The starting design was a 120-residue nanobody that met its target, a PqqD family protein from Halioglobus sp., through its third complementarity-determining loop, CDR3.

Target sequence: MPEAESRDRIALSSRLRHRAVGDEGVLVHLDSGRVIVVNEVGLFIIQQLAKPISRADLVQAVVDEFEVGPQEAERDMECFLDELGGEQLLAADATDPVQ

Starting nanobody: QVQLVESGGGLVQAGGSLRLSCAASGSPVSLLTIGWYRQAPGKQREVVATSDRGGRTNYADSVKGRFTISRDNDKNTVDLQMNNLKPEDTADYYCRALRQLTPFASRLYWGQGTQVTVSS

Structure prediction before any mutation:
Amino acid sequence: MPEAESRDRIALSSRLRHRAVGDEGVLVHLDSGRVIVVNEVGLFIIQQLAKPISRADLVQAVVDEFEVGPQEAERDMECFLDELGGEQLLAADATDPVQ
Amino acid sequence: QVQLVESGGGLVQAGGSLRLSCAASGSPVSLLTIGWYRQAPGKQREVVATSDRGGRTNYADSVKGRFTISRDNDKNTVDLQMNNLKPEDTADYYCRALRQLTPFASRLYWGQGTQVTVSS
């Protein structure tokens, strides 16, 4: 049963550009010019975010792809998504359009 | 916010030596993975030497035995000692740092570069 709530979905900011370089990724925010380098797992996550996806599905995708423990994946995902949000690399919440 | 400033470039005769210095601010160098990269005219930027947070170093084959990367935590610098310089070492030299943010992501910083010209 897919979750019906689009507000739980995560998507990349339209201002983010990214490119794979080998098995790593480079992320650039077009407005700030800040550059983030992501490792293989981070690149995979960015690729999954090419379309909106729930946090739970994203964690599961990482667990399935890399055979990591689910609790470790959850913690590391939370830190990663918080950092991307703080760098304004994730799409803004629909209920806060002016920010 | 990490900032990197290179210094020490210049003109030197083949066989000579230069010491480049990368001064970091905004983070202790002990928390950064730092390296020296270079770009000759018309060529892609290439890695020269790197030093990870544990102090492990790696060098491009073309500079092994001639170049040495080192950290000075007190001065908050990462230096590149370049000995037995050759005309093919002529390039803009850039300091690059990665500050780890999460297990999956690091913030990348570049310096503005310093020019090295080796004349025959």

Every structure and outcome here came from computer prediction, with nothing measured in a laboratory. Numbering is sequential along each chain and follows no antibody scheme. Residues named from 96 upward are the binder's, and those with lower numbers are the target's.

Part of CDR3 lay along a target strand, with backbone hydrogen bonds from Ser106 to Val37 and from Leu108 to Val35. Leu108 packed against both valines and Leu98 against Val37. Arg107 rested on target Ile36 and the like-charged Arg34, and formed a salt bridge with Glu87.

The preceding stretch faced the target's helices. Phe104 sat among Val41, Gly42, Ile45, Asp76 and Phe80, and both it and Pro103 made backbone hydrogen bonds to Asn39 in a target loop. Around it, Leu101 touched Glu83, Thr102 met Cys79, Phe80 and Glu83, Pro103 leaned on Asp76, and Ala105 on Phe80.

The first variant, Arg96Ser with Leu108Ala, was predicted to bind more tightly than the start and became the running best. Position 96 had no steady target contact before or after. Ala108 kept the backbone bond and packing with target Val35 but no longer reached Val37. A large side chain therefore seemed unnecessary there, although the contacts did not explain the gain.

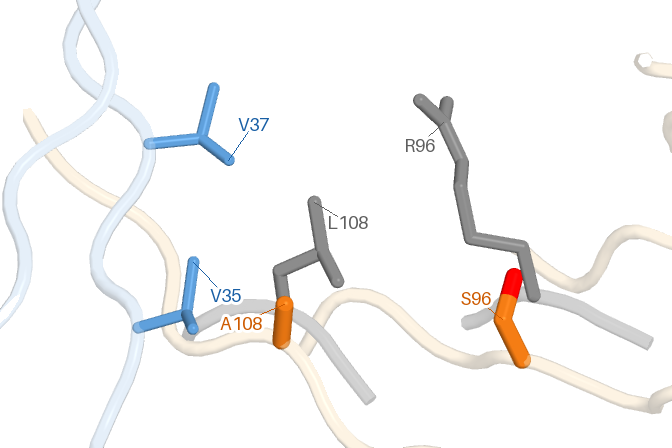
Leu108Ala and Arg96Ser are shown with target Val35 and Val37, with old side chains gray, new ones orange and target residues blue. The close-ups each come from a single predicted structure, whose polar contacts are dashed; the text goes by what most predictions agree on, which may be fewer bonds.

Pro103Leu with Arg107Leu was predicted to impair binding severely. The variant had no reliable pose, so only the old contacts offered clues. Proline's ring restricts the backbone and may have shaped the loop against target Asn39 and Asp76, while leucine at 107 could not form a salt bridge with Glu87.

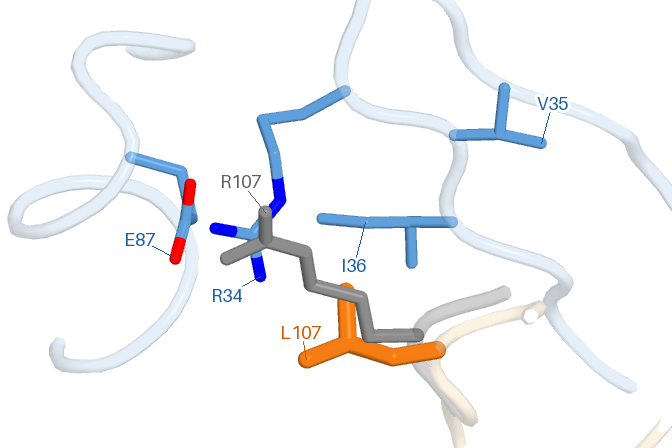
Arg107Leu is shown with target Arg34, Val35, Ile36 and Glu87.

Pairing Thr102Phe with Arg107Asp was expected to hurt greatly, and the binder could not be placed with confidence. A phenyl ring may have been too bulky for threonine's place against target Cys79, Phe80 and Glu83. Aspartate might have suited Arg34, but it would also have brought negative charge toward Glu87.

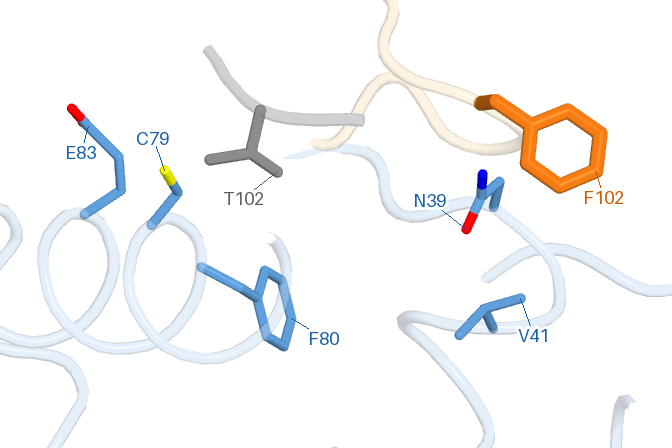
Thr102Phe is overlaid on the earlier pose, with target Asn39, Val41, Cys79, Phe80 and Glu83.

The variant carrying Leu98Thr and Arg107Ser was predicted to bind more weakly and was set aside. Thr98 lost leucine's contact with target Val37, and Ser107 only grazed Arg34, Val35 and Ile36, with no bridge to Glu87. Binder Ala108 also stopped packing against Val35. The two shorter, polar side chains apparently left the strand less well covered.

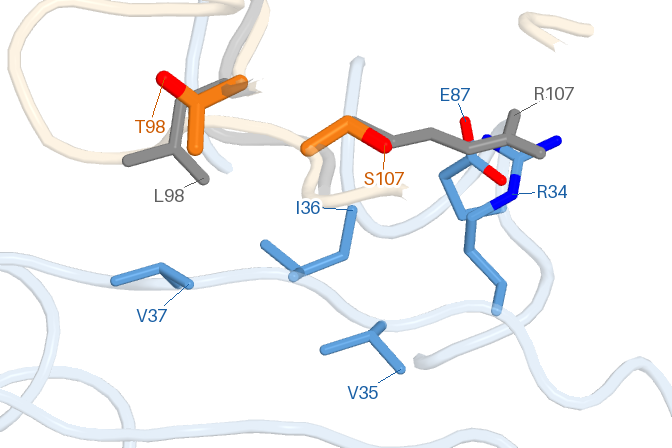
Arg107Ser and Leu98Thr appear with target Arg34, Val35, Ile36, Val37 and Glu87.

Gln100Arg and Phe104Tyr together were predicted to improve binding, and both were carried forward. Neither residue at 100 touched the target steadily. Tyr104 kept the backbone bond to target Asn39 and the same packing against Val41, Gly42, Ile45, Asp76 and Phe80. Tyrosine preserves the aromatic ring, which probably explained the fit, but no new contact accounted for the gain or showed which replacement supplied it.

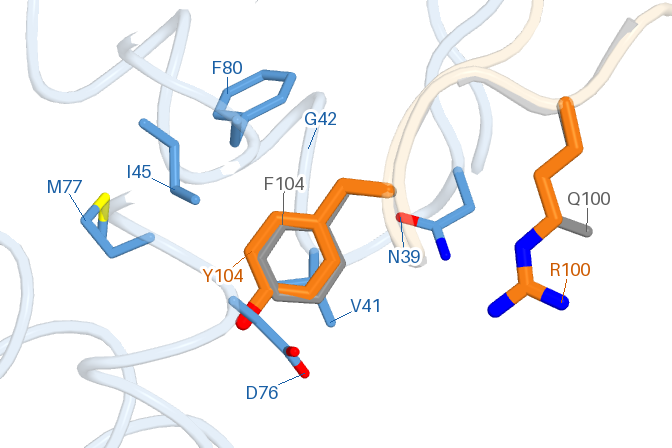
Phe104Tyr and Gln100Arg appear with target residues including Asn39, Ile45, Asp76, Met77 and Phe80.

With Thr102Val and Tyr104Met, the nanobody was predicted to bind far more weakly than the running best, and its pose was uncertain. Valine resembles threonine in size but offers no hydroxyl near target Glu83. Methionine is hydrophobic yet flexible, and may have been a poor substitute for a flat ring against Gly42 and Phe80.

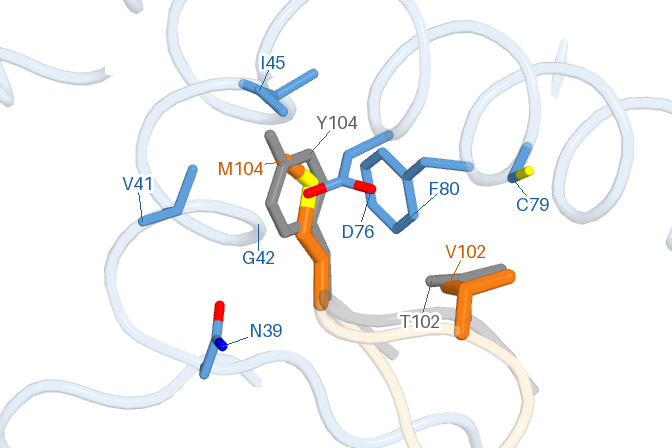
Tyr104Met and Thr102Val are drawn with target residues including Val41, Gly42, Cys79 and Phe80.

Leu101Ile plus Ser106Thr was predicted to impair binding sharply. Both residues actually gained contacts: Ile101 reached target Ile36 as well as Glu83, and Thr106 added a hydrogen bond to the backbone of Val37. Elsewhere, however, binder Leu98 came off Val37 and Arg107 came off Ile36. Isoleucine and threonine both branch next to the backbone and may have displaced their neighbours, a reason to look beyond the replaced residues.

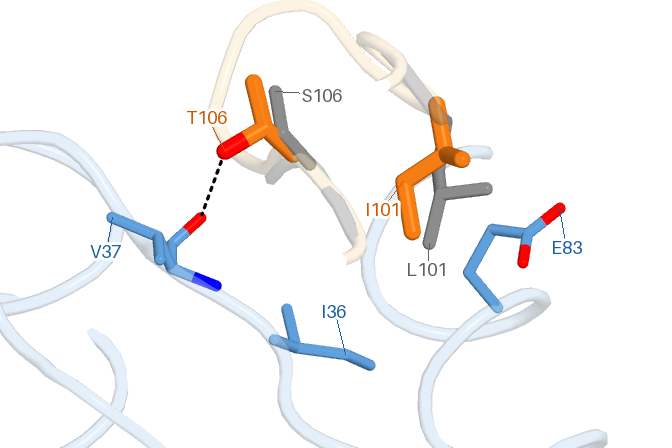
Ser106Thr and Leu101Ile are shown with target Ile36, Val37 and Glu83.

The combination of Leu101Tyr and Ala108Ile was expected to hurt badly, and gave no dependable pose. It added bulk where the binder had touched target Glu83 and Val35. Since leucine had fitted at 108 in the starting design, isoleucine's branching or the ring at 101 seemed a likelier cause than size at 108.

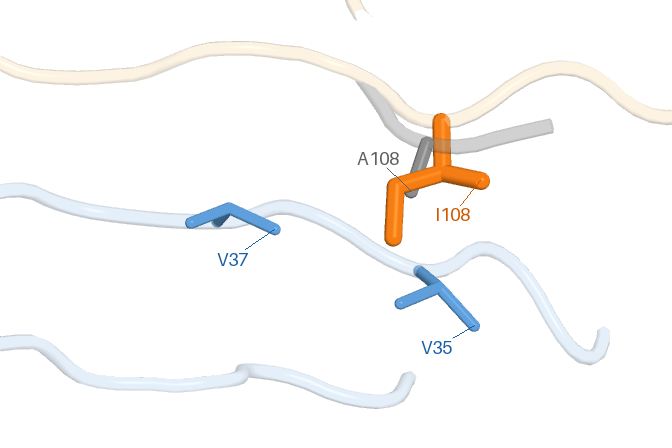
Ala108Ile is shown with target Val35 and Val37.

Ser96Arg with Arg107Thr was predicted to improve binding, making this variant the running best. The restored Arg96 now formed a salt bridge with target Glu24, which it had not done at the start. Arg107, which by this stage lacked its bridge to Glu87, had been packing against Ile36 and Arg34; Thr107 hydrogen-bonded to Arg34 instead. Binder Leu101 gained contact with Ile36, while Ala108 lost its bond and packing with Val35. Better charge matching plausibly outweighed that loss, though neither replacement was tested alone.

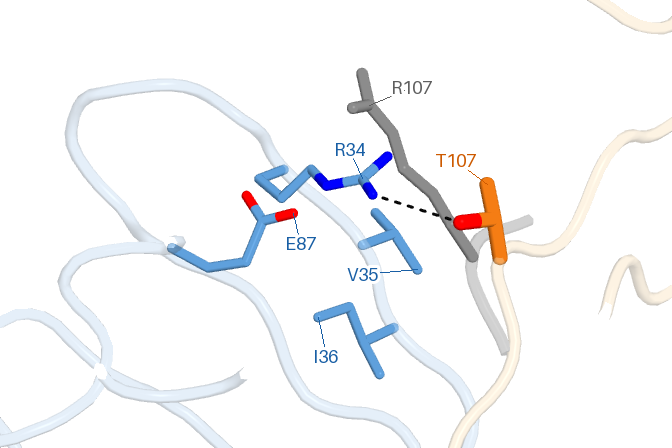
Arg107Thr is drawn with target Arg34, Val35, Ile36 and Glu87.

A variant with Leu98Met and Tyr104Lys was predicted to bind much more weakly, with no trustworthy placement. Lysine would have put a charge where the ring had met target Val41, Ile45 and Phe80, a cost that nearby Asp76 may not have repaid. Any effect of methionine on the Val37 contact could not be separated out.

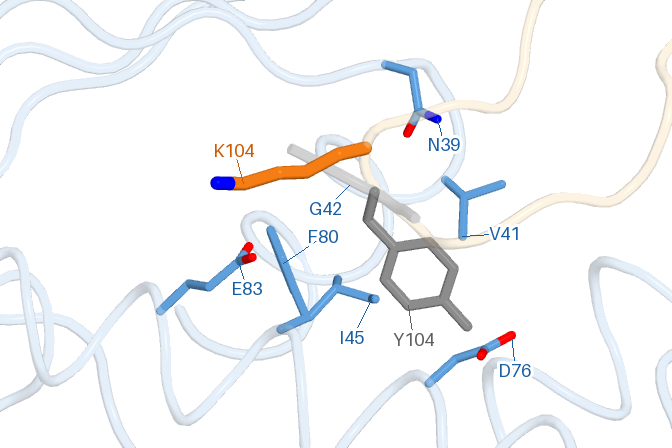
Tyr104Lys appears with target residues including Val41, Ile45, Asp76, Phe80 and Glu83.

Arg96Val and Ser106Leu were predicted to impair binding heavily. Val96 gave up the salt bridge to target Glu24. Leu106 kept the backbone bond to Val37 and packed against that residue, but binder Leu98 lost its own hold there, as though the leucines competed for one surface. Thr107 traded its bond to Arg34 for one to the backbone of Val35.

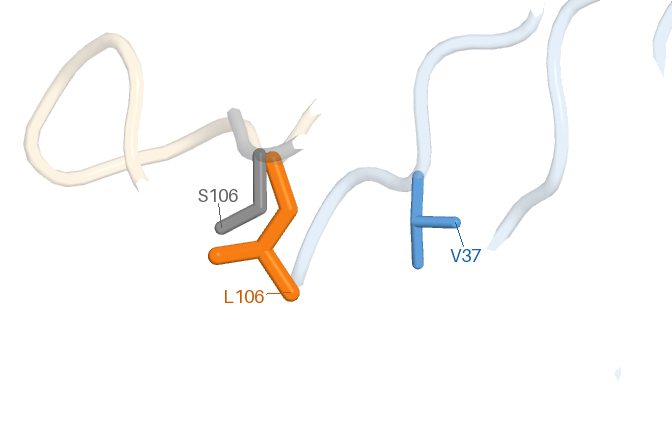
Ser106Leu is shown with target Val37.

Leu101Gly together with Ala108Asp was expected to hurt a great deal, and left the pose unresolved. Glycine removed the side chain that had covered target Ile36 and Glu83, and probably loosened the loop. Aspartate introduced a charge where alanine had only brushed the nonpolar Val35 and Val37.

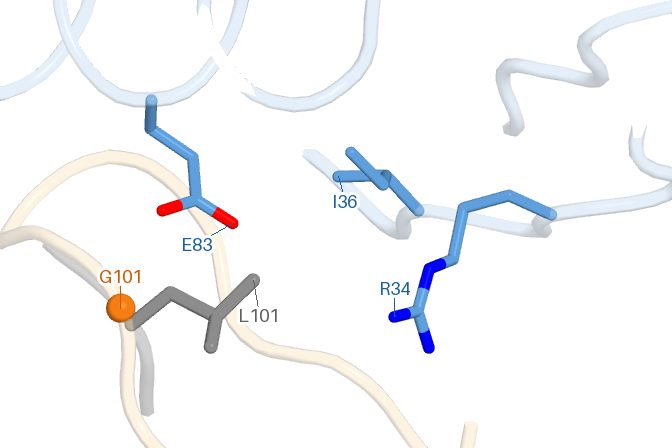
Leu101Gly is drawn with target Arg34, Ile36 and Glu83.

Carrying Tyr104Phe and Ser106Lys, the next variant was predicted to bind far more weakly. No reliable pose emerged. Phenylalanine had already fitted against the target's helices in earlier designs, so suspicion fell more on the long, charged lysine beside Val37, although losing tyrosine's hydroxyl may have contributed.

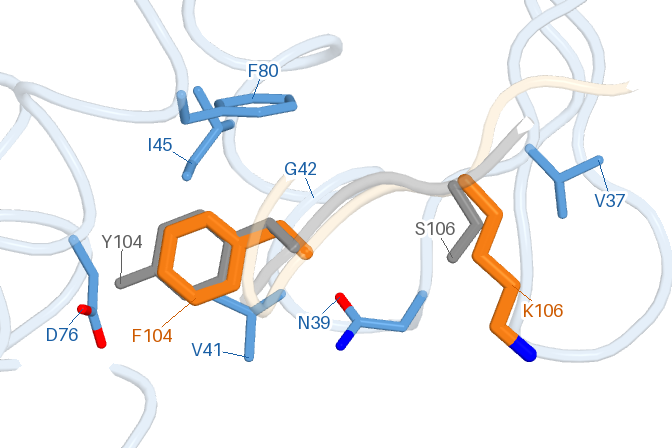
Tyr104Phe and Ser106Lys appear with target residues including Val37, Asn39, Ile45 and Phe80.

Arg96Trp with Pro103Ser was predicted to impair binding and was not kept. Trp96 found no steady partner to replace target Glu24, and Ser103 retained the backbone bond to Asn39 but lost proline's packing against Asp76. Binder Leu101 also let go of Glu83, and Thr107 lost its bond to Arg34. Ala108 regained its bond and packing with Val35, which binder Trp110 now touched too, but these gains apparently did not compensate.

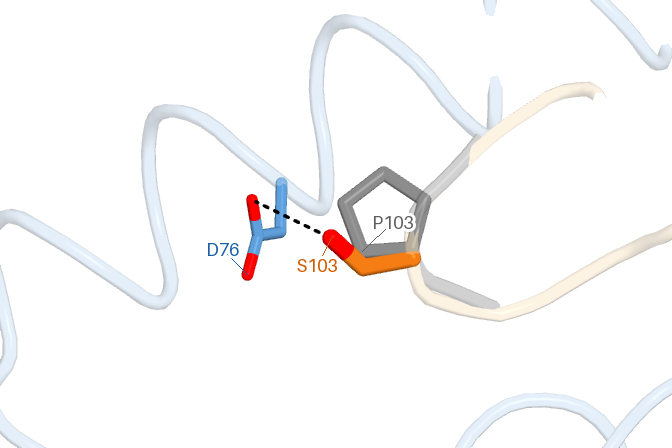
Pro103Ser is shown with target Asp76.

Thr102Asp combined with Tyr104Phe was expected to hurt severely, and the binder's position was uncertain. Aspartate would have placed a negative charge against target Glu83 and the nonpolar Cys79 and Phe80. That mismatch seemed a likelier cause than the return to a previously tolerated phenylalanine.

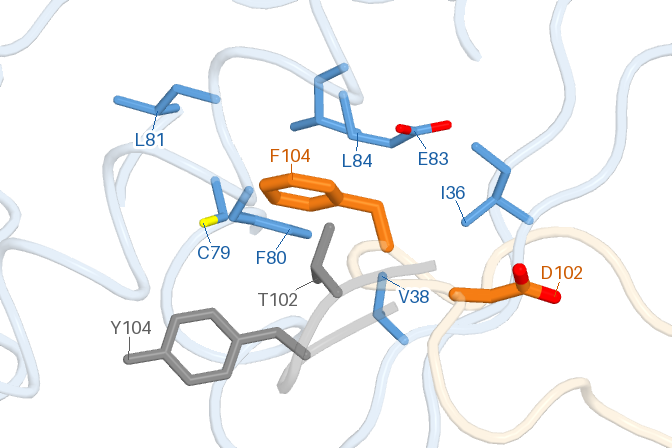
Tyr104Phe and Thr102Asp are overlaid on the earlier pose, with target residues including Cys79, Phe80 and Glu83.

After Arg96Asn and Leu98Ile, the nanobody was predicted to bind much more weakly. Neither new residue held a steady contact, so the bridge to target Glu24 and leucine's packing against Val37 both vanished. Binder Thr107 again switched from Arg34 to the backbone of Val35. Asparagine lacks arginine's reach and charge, and isoleucine, though as hydrophobic as leucine, may have been unsuited in shape.

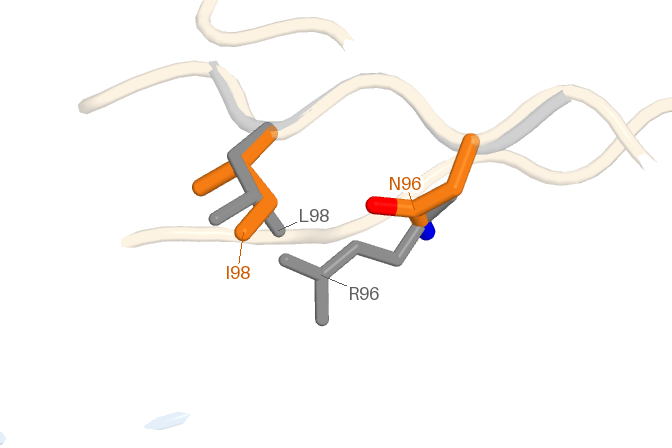
Arg96Asn and Leu98Ile are shown with the old binder overlaid on the new pose and no target residue near enough to draw.

Tyr104Thr and Ser106Thr were predicted to impair binding greatly, yielding no credible pose. Threonine at 104 was probably too small to span the site from target Val41 to Phe80. At 106, beside Val37, threonine had now featured in two poor outcomes, though never on its own.

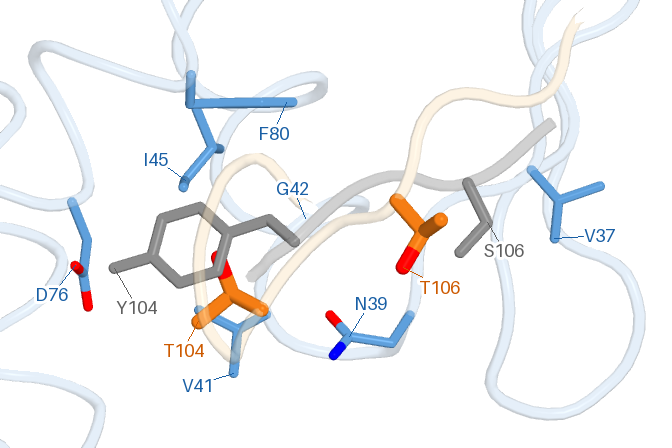
Tyr104Thr and Ser106Thr are drawn with target residues including Val37, Asn39, Val41 and Phe80.

Leu101Phe with Tyr104Ala was expected to hurt badly, and the complex could not be modelled with confidence. Alanine would have left the ring's site between the target's helices largely empty, and a new ring at 101, where leucine had met Ile36 and Glu83, did not rescue the variant.

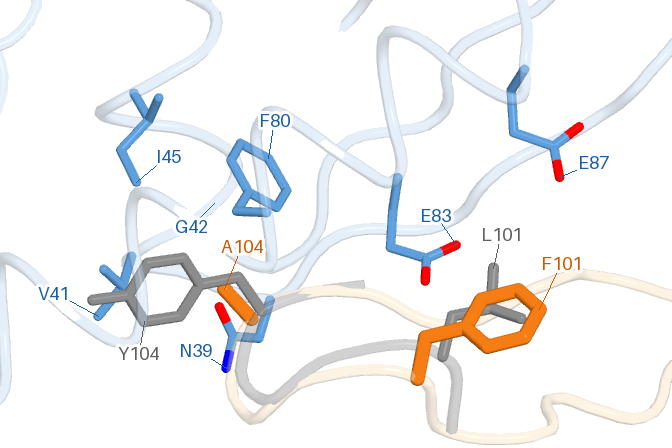
Tyr104Ala and Leu101Phe appear with target residues including Val41, Ile45, Phe80, Glu83 and Glu87.

The best design overall came from the Ser96Arg and Arg107Thr variant. It had a confidently modelled interface and was predicted to bind far more tightly than the start. With position 96 back at arginine, its net replacements were Gln100Arg, Phe104Tyr, Arg107Thr and Leu108Ala.

Final nanobody: QVQLVESGGGLVQAGGSLRLSCAASGSPVSLLTIGWYRQAPGKQREVVATSDRGGRTNYADSVKGRFTISRDNDKNTVDLQMNNLKPEDTADYYCRALRRLTPYASTAYWGQGTQVTVSS

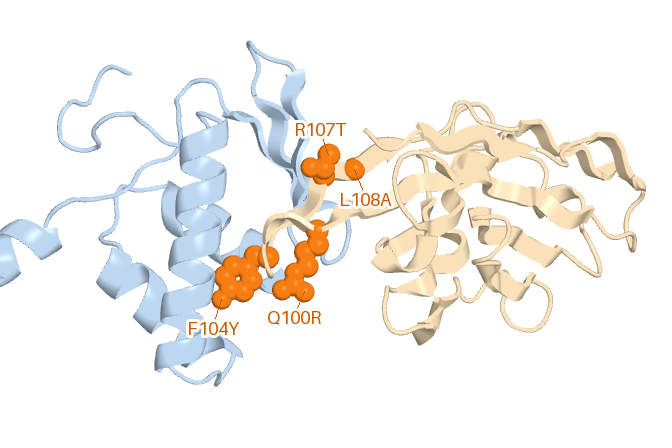
The whole final complex is shown with the target pale blue, the binder pale orange and side chains that differ from the start as orange spheres.

For this target, the predictions favored an aromatic ring at binder position 104, tyrosine in the best design, seated among target Val41, Gly42, Ile45, Asp76 and Phe80. Around it they favored compact Thr102, Pro103 and Ala105 against the helices, and backbone hydrogen bonds to Asn39. Along the strand, they favored leucines at 98 and 101 covering Val37 and Ile36, and a small serine at 106 pairing with the backbone of Val37. The preferred polar arrangement set Arg96 opposite target Glu24 and a neutral hydrogen-bonding threonine at 107 opposite Arg34, while alanine sufficed at 108.

The predictions disfavored variants with a nonaromatic residue at 104, anything tried that was larger than serine at 106, bulk or negative charge at 102, loss of the proline or either leucine, or a broken bridge to Glu24. Because replacements always came in pairs, each of these preferences remained an inference, firmest where several variants agreed.